# Shaping a nanobody against a TfoX N-terminal domain-containing protein

The target, a TfoX N-terminal domain-containing protein from Rhodospirillales (possibly one domain of it): MNDHKDSFSQYILEQLAPLGELKIGRFFGGKSIKYQNKQFCMLMKNRLYFRVSRNNLSDYLDNGSEPFSYLTKNGRVQVKKYYEVPADVLDDIDALRTWAKRAIEAAFK

The starting binder, a 115-residue nanobody: QLQLVESGGGLVQAGGSMRLSCAASRNFEDLIVGWHRQAPGKQRELVAKIFGDMTLYADSVKGRFTISRDNTKNTVYLQMNSLKVEDTAVYYCAAETPDGDDEYWGQGTQVTVSS

This is the structural model for those sequences.
């Protein structure tokens, strides 16, 4: 039986399956995705976030993407190693897979 | 770089309550913090975790256990109510970075639930 039932998460996992063996963890109403024990992807509230390094960060900044963030009692905290994937990348499977490969590379740097 | 020290474990009768504490050596507001447990002969399993104001519980403990934290004391708590014999385990405090790069574990505290 499939561990995830929401349509966005299922779509992303299906599209990324050709990258290799992916391990999925629960993340507070979303999912984290690892390749060879390195987390490279987070899915949260129908938004997709990929791991960045100095080698791929500019692609996200050029598209106006923002880092993943969450609210604490002391204010909002950003997780600057993860940026939201732009909508035009989500809509183009070849781009999505290319950016996912770069996110995997960023996780292994 | 981060030390976690559990306390509050011990022996308790079934149906009873117990509160575990985990003191962190520094501020942990930016970390995912939680509790895992390992019963004899079983794999270690997630019990509960907290990240900002978000919580996640294992199905086996929902409605009985509550995780909370006090950032001014660098402490996370697990309130365990309606305890069952099958809750007997070593309970570990754990913290991890949201990016998945680092994780830290305490030494564990024994909880024994007697009938």
């Amino acid at each position: 039986m499939n561990d995830h039932k929401d349509s966005f998460s299922q779509y992303i996992l299906e599209q990324l399956a050709p990258l290799g063996e992916l391990k999925i963890g629960r993340f507070f109403g979303g999912k984290s995705i690892k390749y060879q024990n390195k987390q490279f992807c987070m899915l949260m509230k129908n938004r997709l976030y990929f791991r960045v390094s100095r080698n791929n960060l500019s692609d996200y900044l050029d598209n106006g993407s923002e880092p993943f963030s969450y609210l604490t009692k002391n204010g909002r905290v950003q997780v600057k190693k993860y940026y939201e994937v732009p909508a035009d990348v989500l809509d183009d499977i070849d781009a999505l897979r290319t950016w996912a490969k770069r996110a995997i590379e960023a996780a292994f740097k | 770089q981060l030390q976690l020290v559990e306390s509050g474990g011990g022996l308790v009768q079934a149906g009873g309550s117990m509160r575990l504490s985990c003191a962190a050596s520094r501020n942990f507001e930016d970390l995912i913090v939680g509790w895992h447990r390992q019963a004899p002969g079983k794999q270690r399993e997630l019990v509960a975790k907290i990240f900002g104001d978000m919580t996640l519980y294992a199905d086996s403990v929902k409605g009985r256990f509550t995780i909370s934290r006090d950032n001014t004391k660098n402490t996370v708590y697990l309130q365990m109510n309606s305890l069952k014999v099958e809750d007997t385990a070593v309970y570990y405090c754990a913290a991890e970075t949201p990016d998945g790069d680092d994780e830290y574990w305490g030494q564990g505290t024994q909880v024994t639930v007697s009938s």

The target site includes a stretch around Arg26, Phe27 and Phe28, another from Tyr70 to Asn74, and a basic patch where Arg51 and Lys81 accompany Tyr82. The binder's CDR2 loop faces the phenylalanines and Tyr70, CDR3 meets the basic patch, and CDR1 reaches the phenylalanines and Asn74.

All structures here are generated by a model, and the effects on binding are predicted from them rather than measured. Numbering is sequential along each chain and follows no antibody scheme. Every mutation is in the binder, and each mutant is built from and compared with the reference, the best design so far.

## CDR2 and the target's aromatic patch

Is Leu56 to Glu affinity-enhancing, affinity-reducing or affinity-neutral?

It is predicted to be about neutral, so the starting design remains the reference. Leucine lies against target Arg26 and Phe28. Glutamate loses the Arg26 contact but stays against Phe28 and hydrogen-bonds to its backbone, a trade that may roughly cancel out.

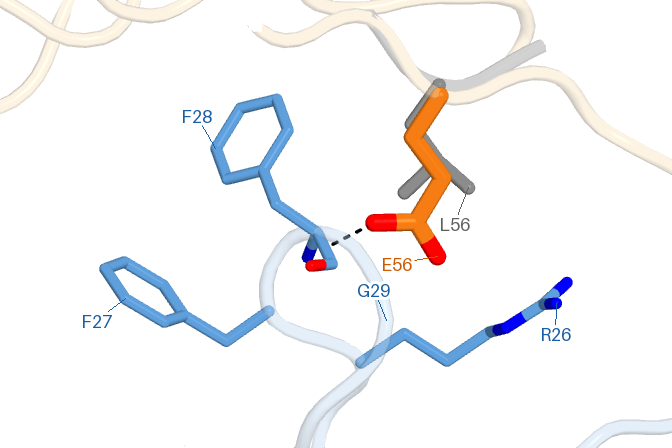
Leu56 to Glu near target Arg26 and Phe28, with the old side chain gray, the new one orange and target residues blue. These views use one predicted model apiece and draw its polar contacts as dashes; the description keeps to bonds found in a majority of the models.

Would I regret ordering Phe51 to Leu?

No, predicted binding improves greatly, and this mutant becomes the reference. Phenylalanine contacts target Phe27, Phe28 and Tyr70, while leucine keeps only Phe28 and Tyr70. The contacts alone do not explain the gain, though a smaller, more flexible hydrophobic side chain may fit better against these rings.

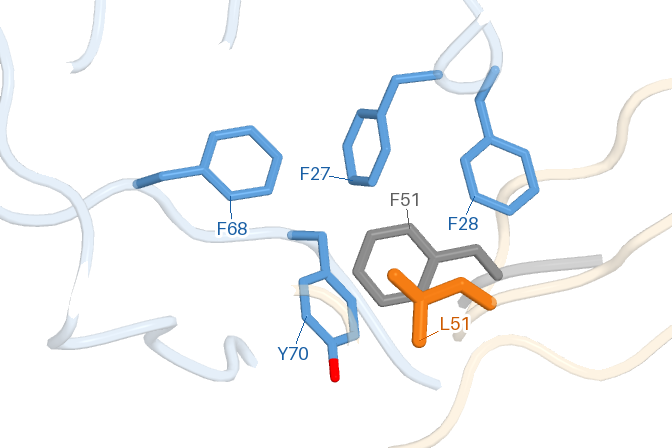
Phe51 to Leu, with target Phe27, Phe28 and Tyr70.

Does Lys49 to Leu give stronger binding than the reference?

No, modelled binding weakens sharply. Lysine rests against target Phe28 and hydrogen-bonds to the backbone of target Arg26. The mutant cannot be placed reliably on the target, perhaps because leucine has no side-chain donor for that bond.

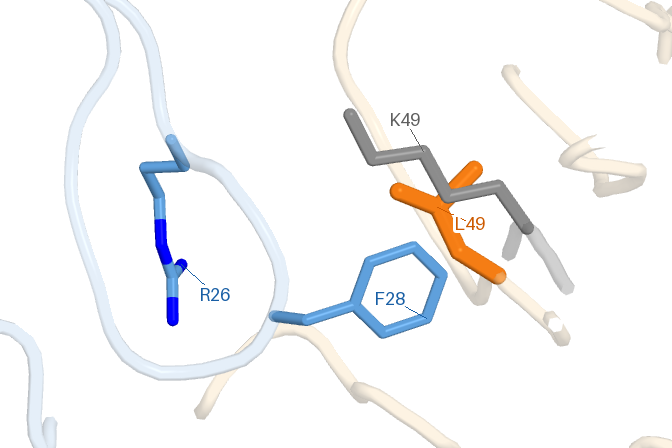
Lys49 to Leu, beside target Arg26 and Phe28.

## CDR3 and the basic patch

Does Asp99 to Arg enhance affinity, reduce it or leave it alone?

It greatly reduces predicted affinity. Aspartate sits against target Lys81 and Tyr82, forming a salt bridge with the first and a backbone hydrogen bond to the second. No dependable arrangement emerges with arginine, whose positive charge is probably repelled by this patch.

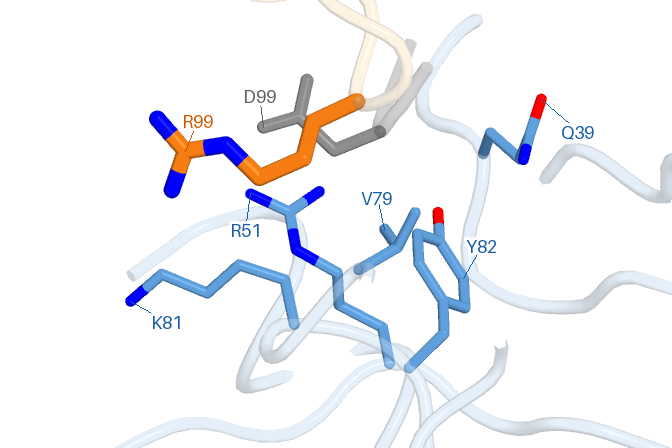
Asp99 to Arg, with target Arg51, Lys81 and Tyr82.

## CDR2 around target Phe28 and Tyr70

Is Leu51 to Glu an order I would regret?

Probably, since computed binding gets much worse. Leucine nestles against target Phe28 and Tyr70, whereas the mutant's placement is uncertain. Burying a carboxylate against those rings would likely strip it of water without supplying a charged partner.

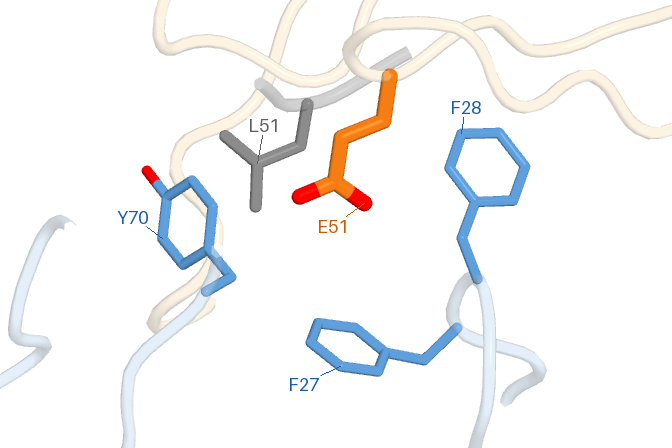
Leu51 to Glu, facing target Phe27, Phe28 and Tyr70.

Does Leu51 to Arg bring about stronger binding?

No, binding is expected to be far weaker. Leucine's contacts with target Phe28 and Tyr70 give way to a complex too uncertain to interpret. With both charges faring badly, this spot appears to prefer a nonpolar side chain.

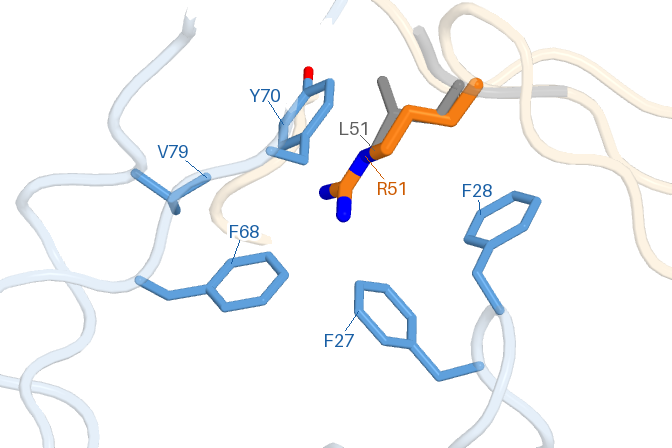
Leu51 to Arg, among target Phe27, Phe28, Phe68 and Tyr70.

How should Leu51 to Tyr be classed for affinity: enhancing, reducing or neutral?

Strongly reducing, by prediction. The model finds no convincing replacement for leucine's fit against target Phe28 and Tyr70. Tyrosine restores the bulk of phenylalanine and adds a hydroxyl, so both size and polarity may count against it.

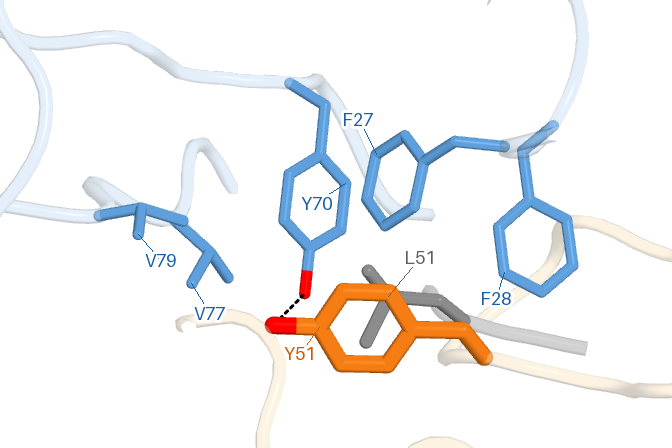
Leu51 to Tyr, with target Phe28, Tyr70 and Val79.

Would I be sorry to have ordered Lys49 to Phe?

Probably, as predicted binding falls steeply. A ring could in principle take over lysine's contact with target Phe28, but the mutant has no trustworthy placement. Like leucine, phenylalanine cannot reproduce the hydrogen bond to the target's Arg26 backbone, which suggests that lysine's amino group matters.

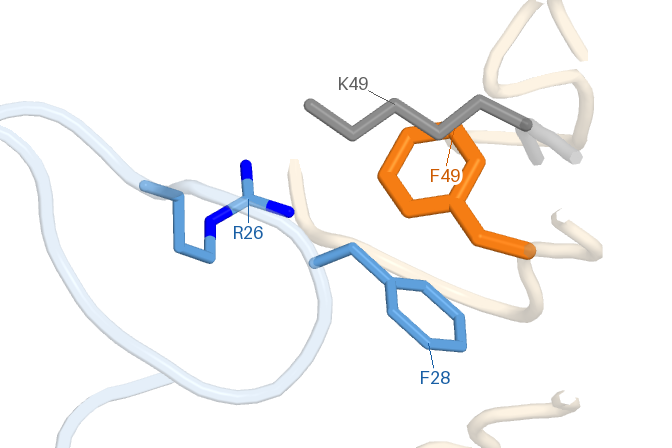
Lys49 to Phe, next to target Arg26 and Phe28.

## CDR3 and the other binding loops

Does Leu51 to Tyr together with Asp101 to Ser strengthen binding?

No, modelled binding is much weaker. In the reference, binder Leu51 meets target Phe28 and Tyr70, and binder Asp101 forms salt bridges with target Arg51 and Lys81. Serine lacks that charge, and the mutant's geometry is unresolved. Because the tyrosine is already very damaging alone, serine's own effect is unknown.

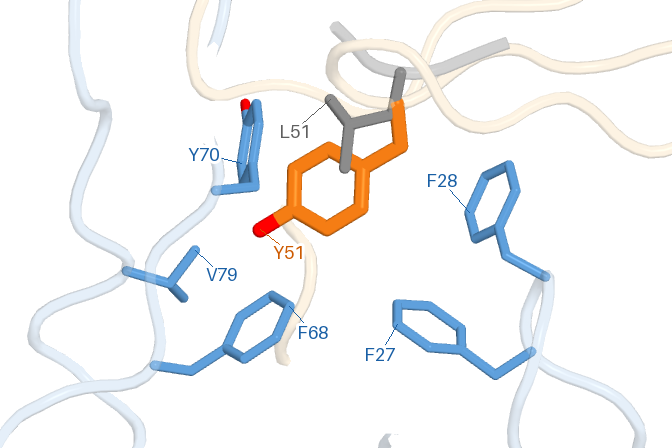
Leu51 to Tyr in the double mutant, with target Phe27, Phe28 and Tyr70.

Is Glu29 to Met with Asp99 to Leu a gain, a loss or neutral for affinity?

It is a large predicted loss. In CDR1, glutamate's hydrogen bond to target Asn74 goes, and methionine only grazes target Tyr70 and Asn74. Binder Leu99 keeps the backbone bond to target Tyr82 and lies against target Arg51, Lys81 and Tyr82, but Lys81 loses its salt bridges to binder positions 99 and 101. Lost charge pairing is a plausible cause, although neither mutation is tested alone.

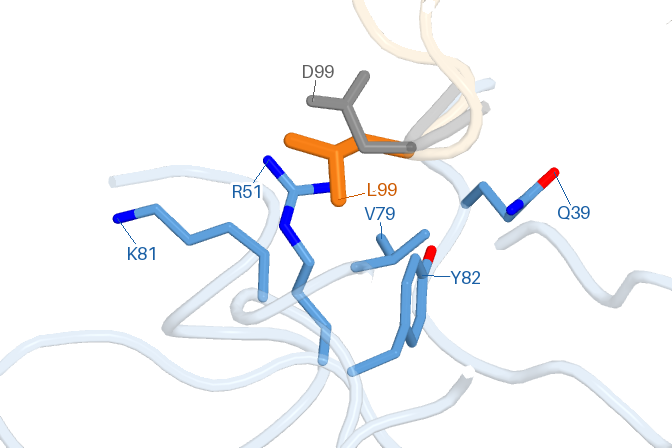
Asp99 to Leu, near target Arg51, Lys81 and Tyr82.

Is Gly100 to Ile something I would regret ordering?

Probably, because expected binding is far worse. Glycine just brushes target Gln39, and the mutant cannot be positioned with confidence. A branched side chain may crowd the loop or distort the backbone between binder Asp99 and Asp101.

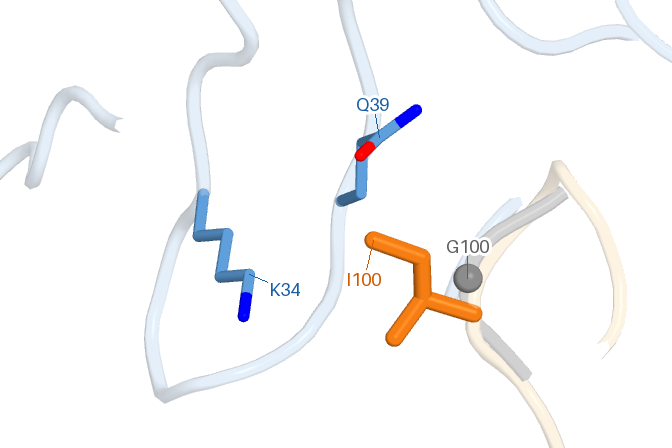
Gly100 to Ile, with target Lys34 and Gln39.

## Along the CDR2 loop

Does Ile50 to Thr bind more strongly than the reference?

Yes, stronger binding is predicted, and the reference now carries Thr50 alongside Leu51. Isoleucine and threonine both make only marginal contact with target Phe28, so the contacts do not explain the improvement. An indirect effect on loop shape is possible.

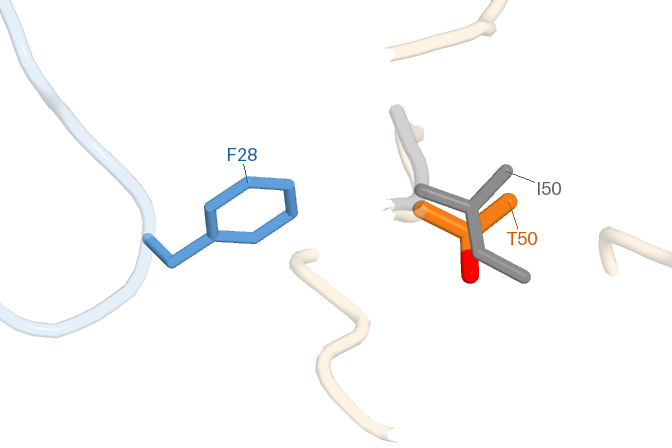
Ile50 to Thr, near target Phe28.

Do Gly52 to Asp and Leu56 to Ile together raise, lower or preserve affinity?

They lower computed affinity a great deal. Isoleucine keeps leucine's contacts with target Arg26 and Phe28. Where glycine skims target Tyr70, Leu71 and Thr72, aspartate presses on target Thr72 and Lys73 and hydrogen-bonds to the Lys73 backbone. Meanwhile, binder Asp53 loses its backbone bond with target Leu71 and its packing against Leu71 and Thr72. That disruption may outweigh the new contacts, though the blame cannot be assigned to either mutation.

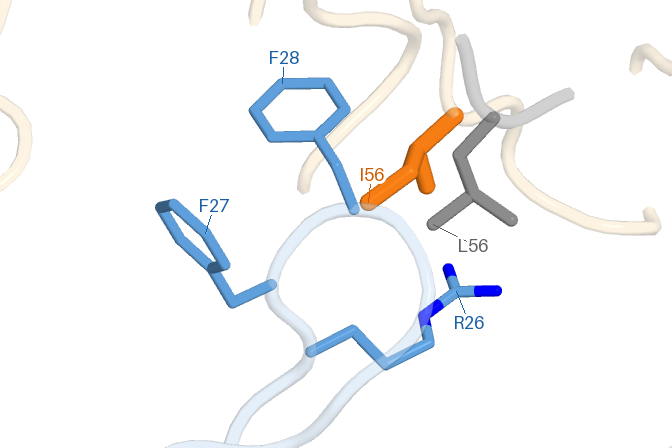
Leu56 to Ile, with target Arg26, Phe27 and Phe28.

Would ordering Thr55 to Tyr be cause for regret?

Not really: predicted binding is about the same, and the reference stays. Both side chains scarcely reach target Phe28, so the ring seems to add little. Binder Asp53 stops packing against target Leu71, with no evident net cost.

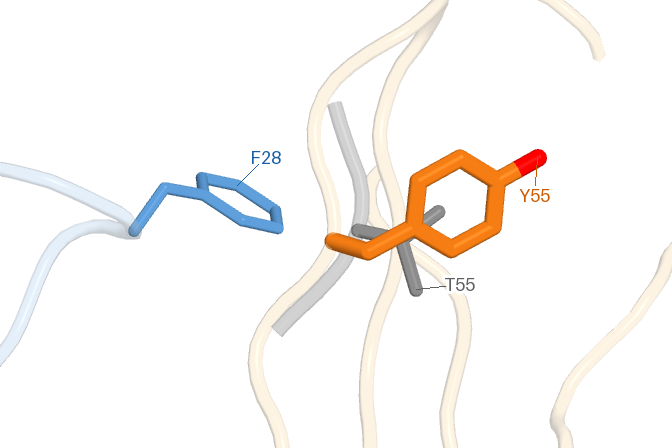
Thr55 to Tyr, beside target Phe28.

## The tip of CDR3

Does Gly100 to Phe result in stronger binding?

No, modelled binding weakens greatly. Glycine hardly meets target Gln39, while phenylalanine contacts target Phe27, Gln39, Met42 and Tyr82. However, binder Asp99 loses its packing and backbone hydrogen bond with Tyr82. Together with the isoleucine result, this suggests that bulk here disturbs the loop's seating.

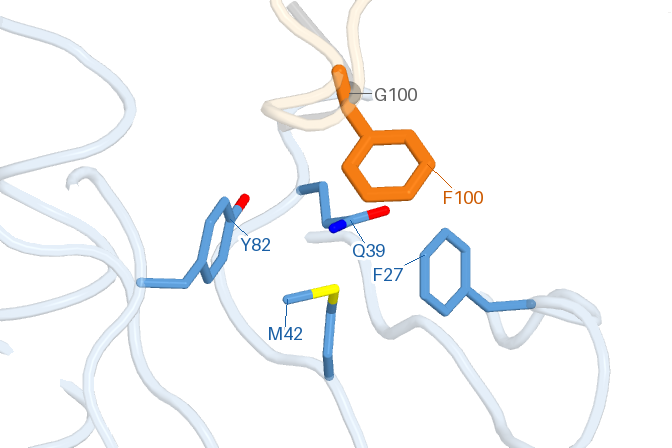
Gly100 to Phe, among target Phe27, Gln39, Met42 and Tyr82.

## CDR2 between target Arg26 and Thr72

Where does Leu51 to Val with Thr55 to Met fall: affinity-enhancing, reducing or neutral?

It is predicted to be strongly reducing. Valine retains leucine's partners, target Phe28 and Tyr70, and methionine stays at the fringe of Phe28 as threonine does. Binder Asp53 loses its packing against target Leu71, but that also happens in the neutral Tyr55 mutant. Valine may be too short to fill the space, although methionine could share the responsibility.

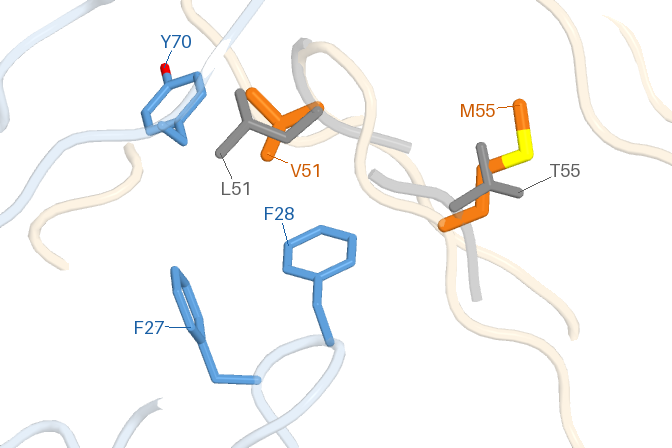
Leu51 to Val and Thr55 to Met, with target Phe27, Phe28 and Tyr70.

Would I regret ordering Asp53 to Thr with Leu56 to Glu?

No, computed binding improves, and this mutant becomes the reference. Threonine keeps aspartate's backbone-to-backbone bond with target Leu71 and its packing against target Leu71 and Thr72, while adding a side-chain hydrogen bond to the Leu71 backbone. Glutamate keeps leucine's contacts with target Arg26 and Phe28, and gains a salt bridge to Arg26 and a hydrogen bond to the Phe28 backbone. Either mutation or both may help: Glu56 alone is neutral in the starting design, but there it lacks the salt bridge.

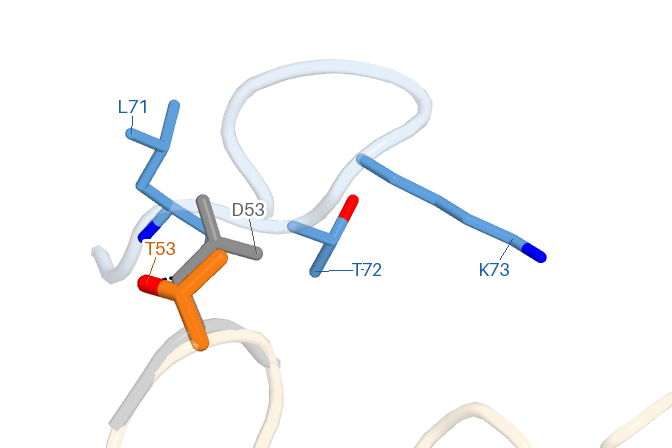
Asp53 to Thr, alongside target Leu71, Thr72 and Lys73.

Does Leu51 to Phe with Thr53 to Gly bind more strongly than the reference?

No, binding is expected to be far weaker. Phenylalanine adds target Phe27 to leucine's contacts but reverses an earlier large gain. Glycine gives up threonine's hydrogen bonds and packing, leaving only a faint contact with target Leu71. Both mutations plausibly contribute.

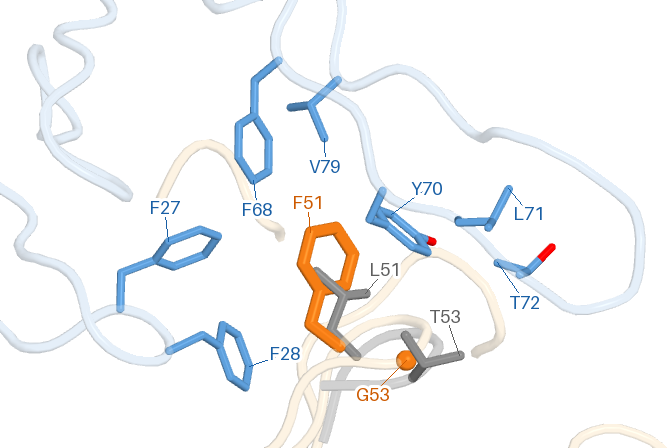
Leu51 to Phe and Thr53 to Gly, with target Phe28, Tyr70, Leu71 and Thr72.

## The whole interface

The best design carries Ile50 to Thr, Phe51 to Leu, Asp53 to Thr and Leu56 to Glu, all in CDR2. Its interface is modelled with confidence, and it is predicted to bind far better than the start.

Its sequence: QLQLVESGGGLVQAGGSMRLSCAASRNFEDLIVGWHRQAPGKQRELVAKTLGTMTEYADSVKGRFTISRDNTKNTVYLQMNSLKVEDTAVYYCAAETPDGDDEYWGQGTQVTVSS

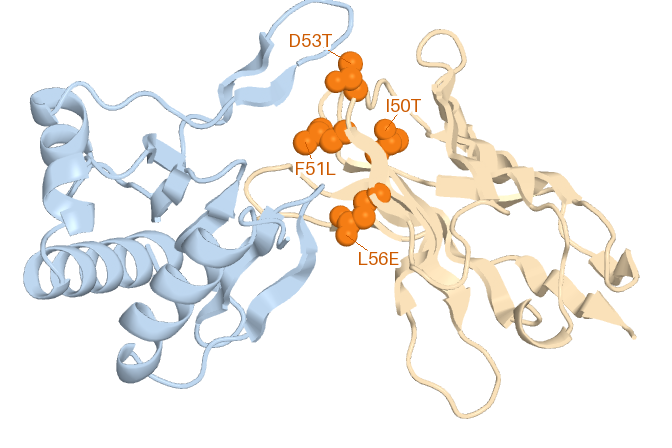
The final complex, with the target pale blue, the binder pale orange and side chains that differ from the start as orange spheres.

What does this target want from a binder?

The predictions favor a medium-sized hydrophobic side chain at binder position 51, against target Phe28 and Tyr70. Leucine does best among those tried, and binder Met54 covers the same rings. Around them, the favored binder residues bond to the target's backbone: Lys49 to target Arg26, Thr53 to target Leu71, and Glu56 to target Phe28, with a salt bridge to Arg26 as well. Binder Thr50 is preferred for reasons the contacts leave open. In CDR3, the predictions favor keeping acidic Asp99 and Asp101 against the target's basic patch, with glycine between them.

They argue against charged or aromatic residues at binder position 51, hydrophobic replacements at 49, positive charge at 99 and bulk at 100. They also disfavor new contacts that come at the expense of a neighbor's backbone hydrogen bond.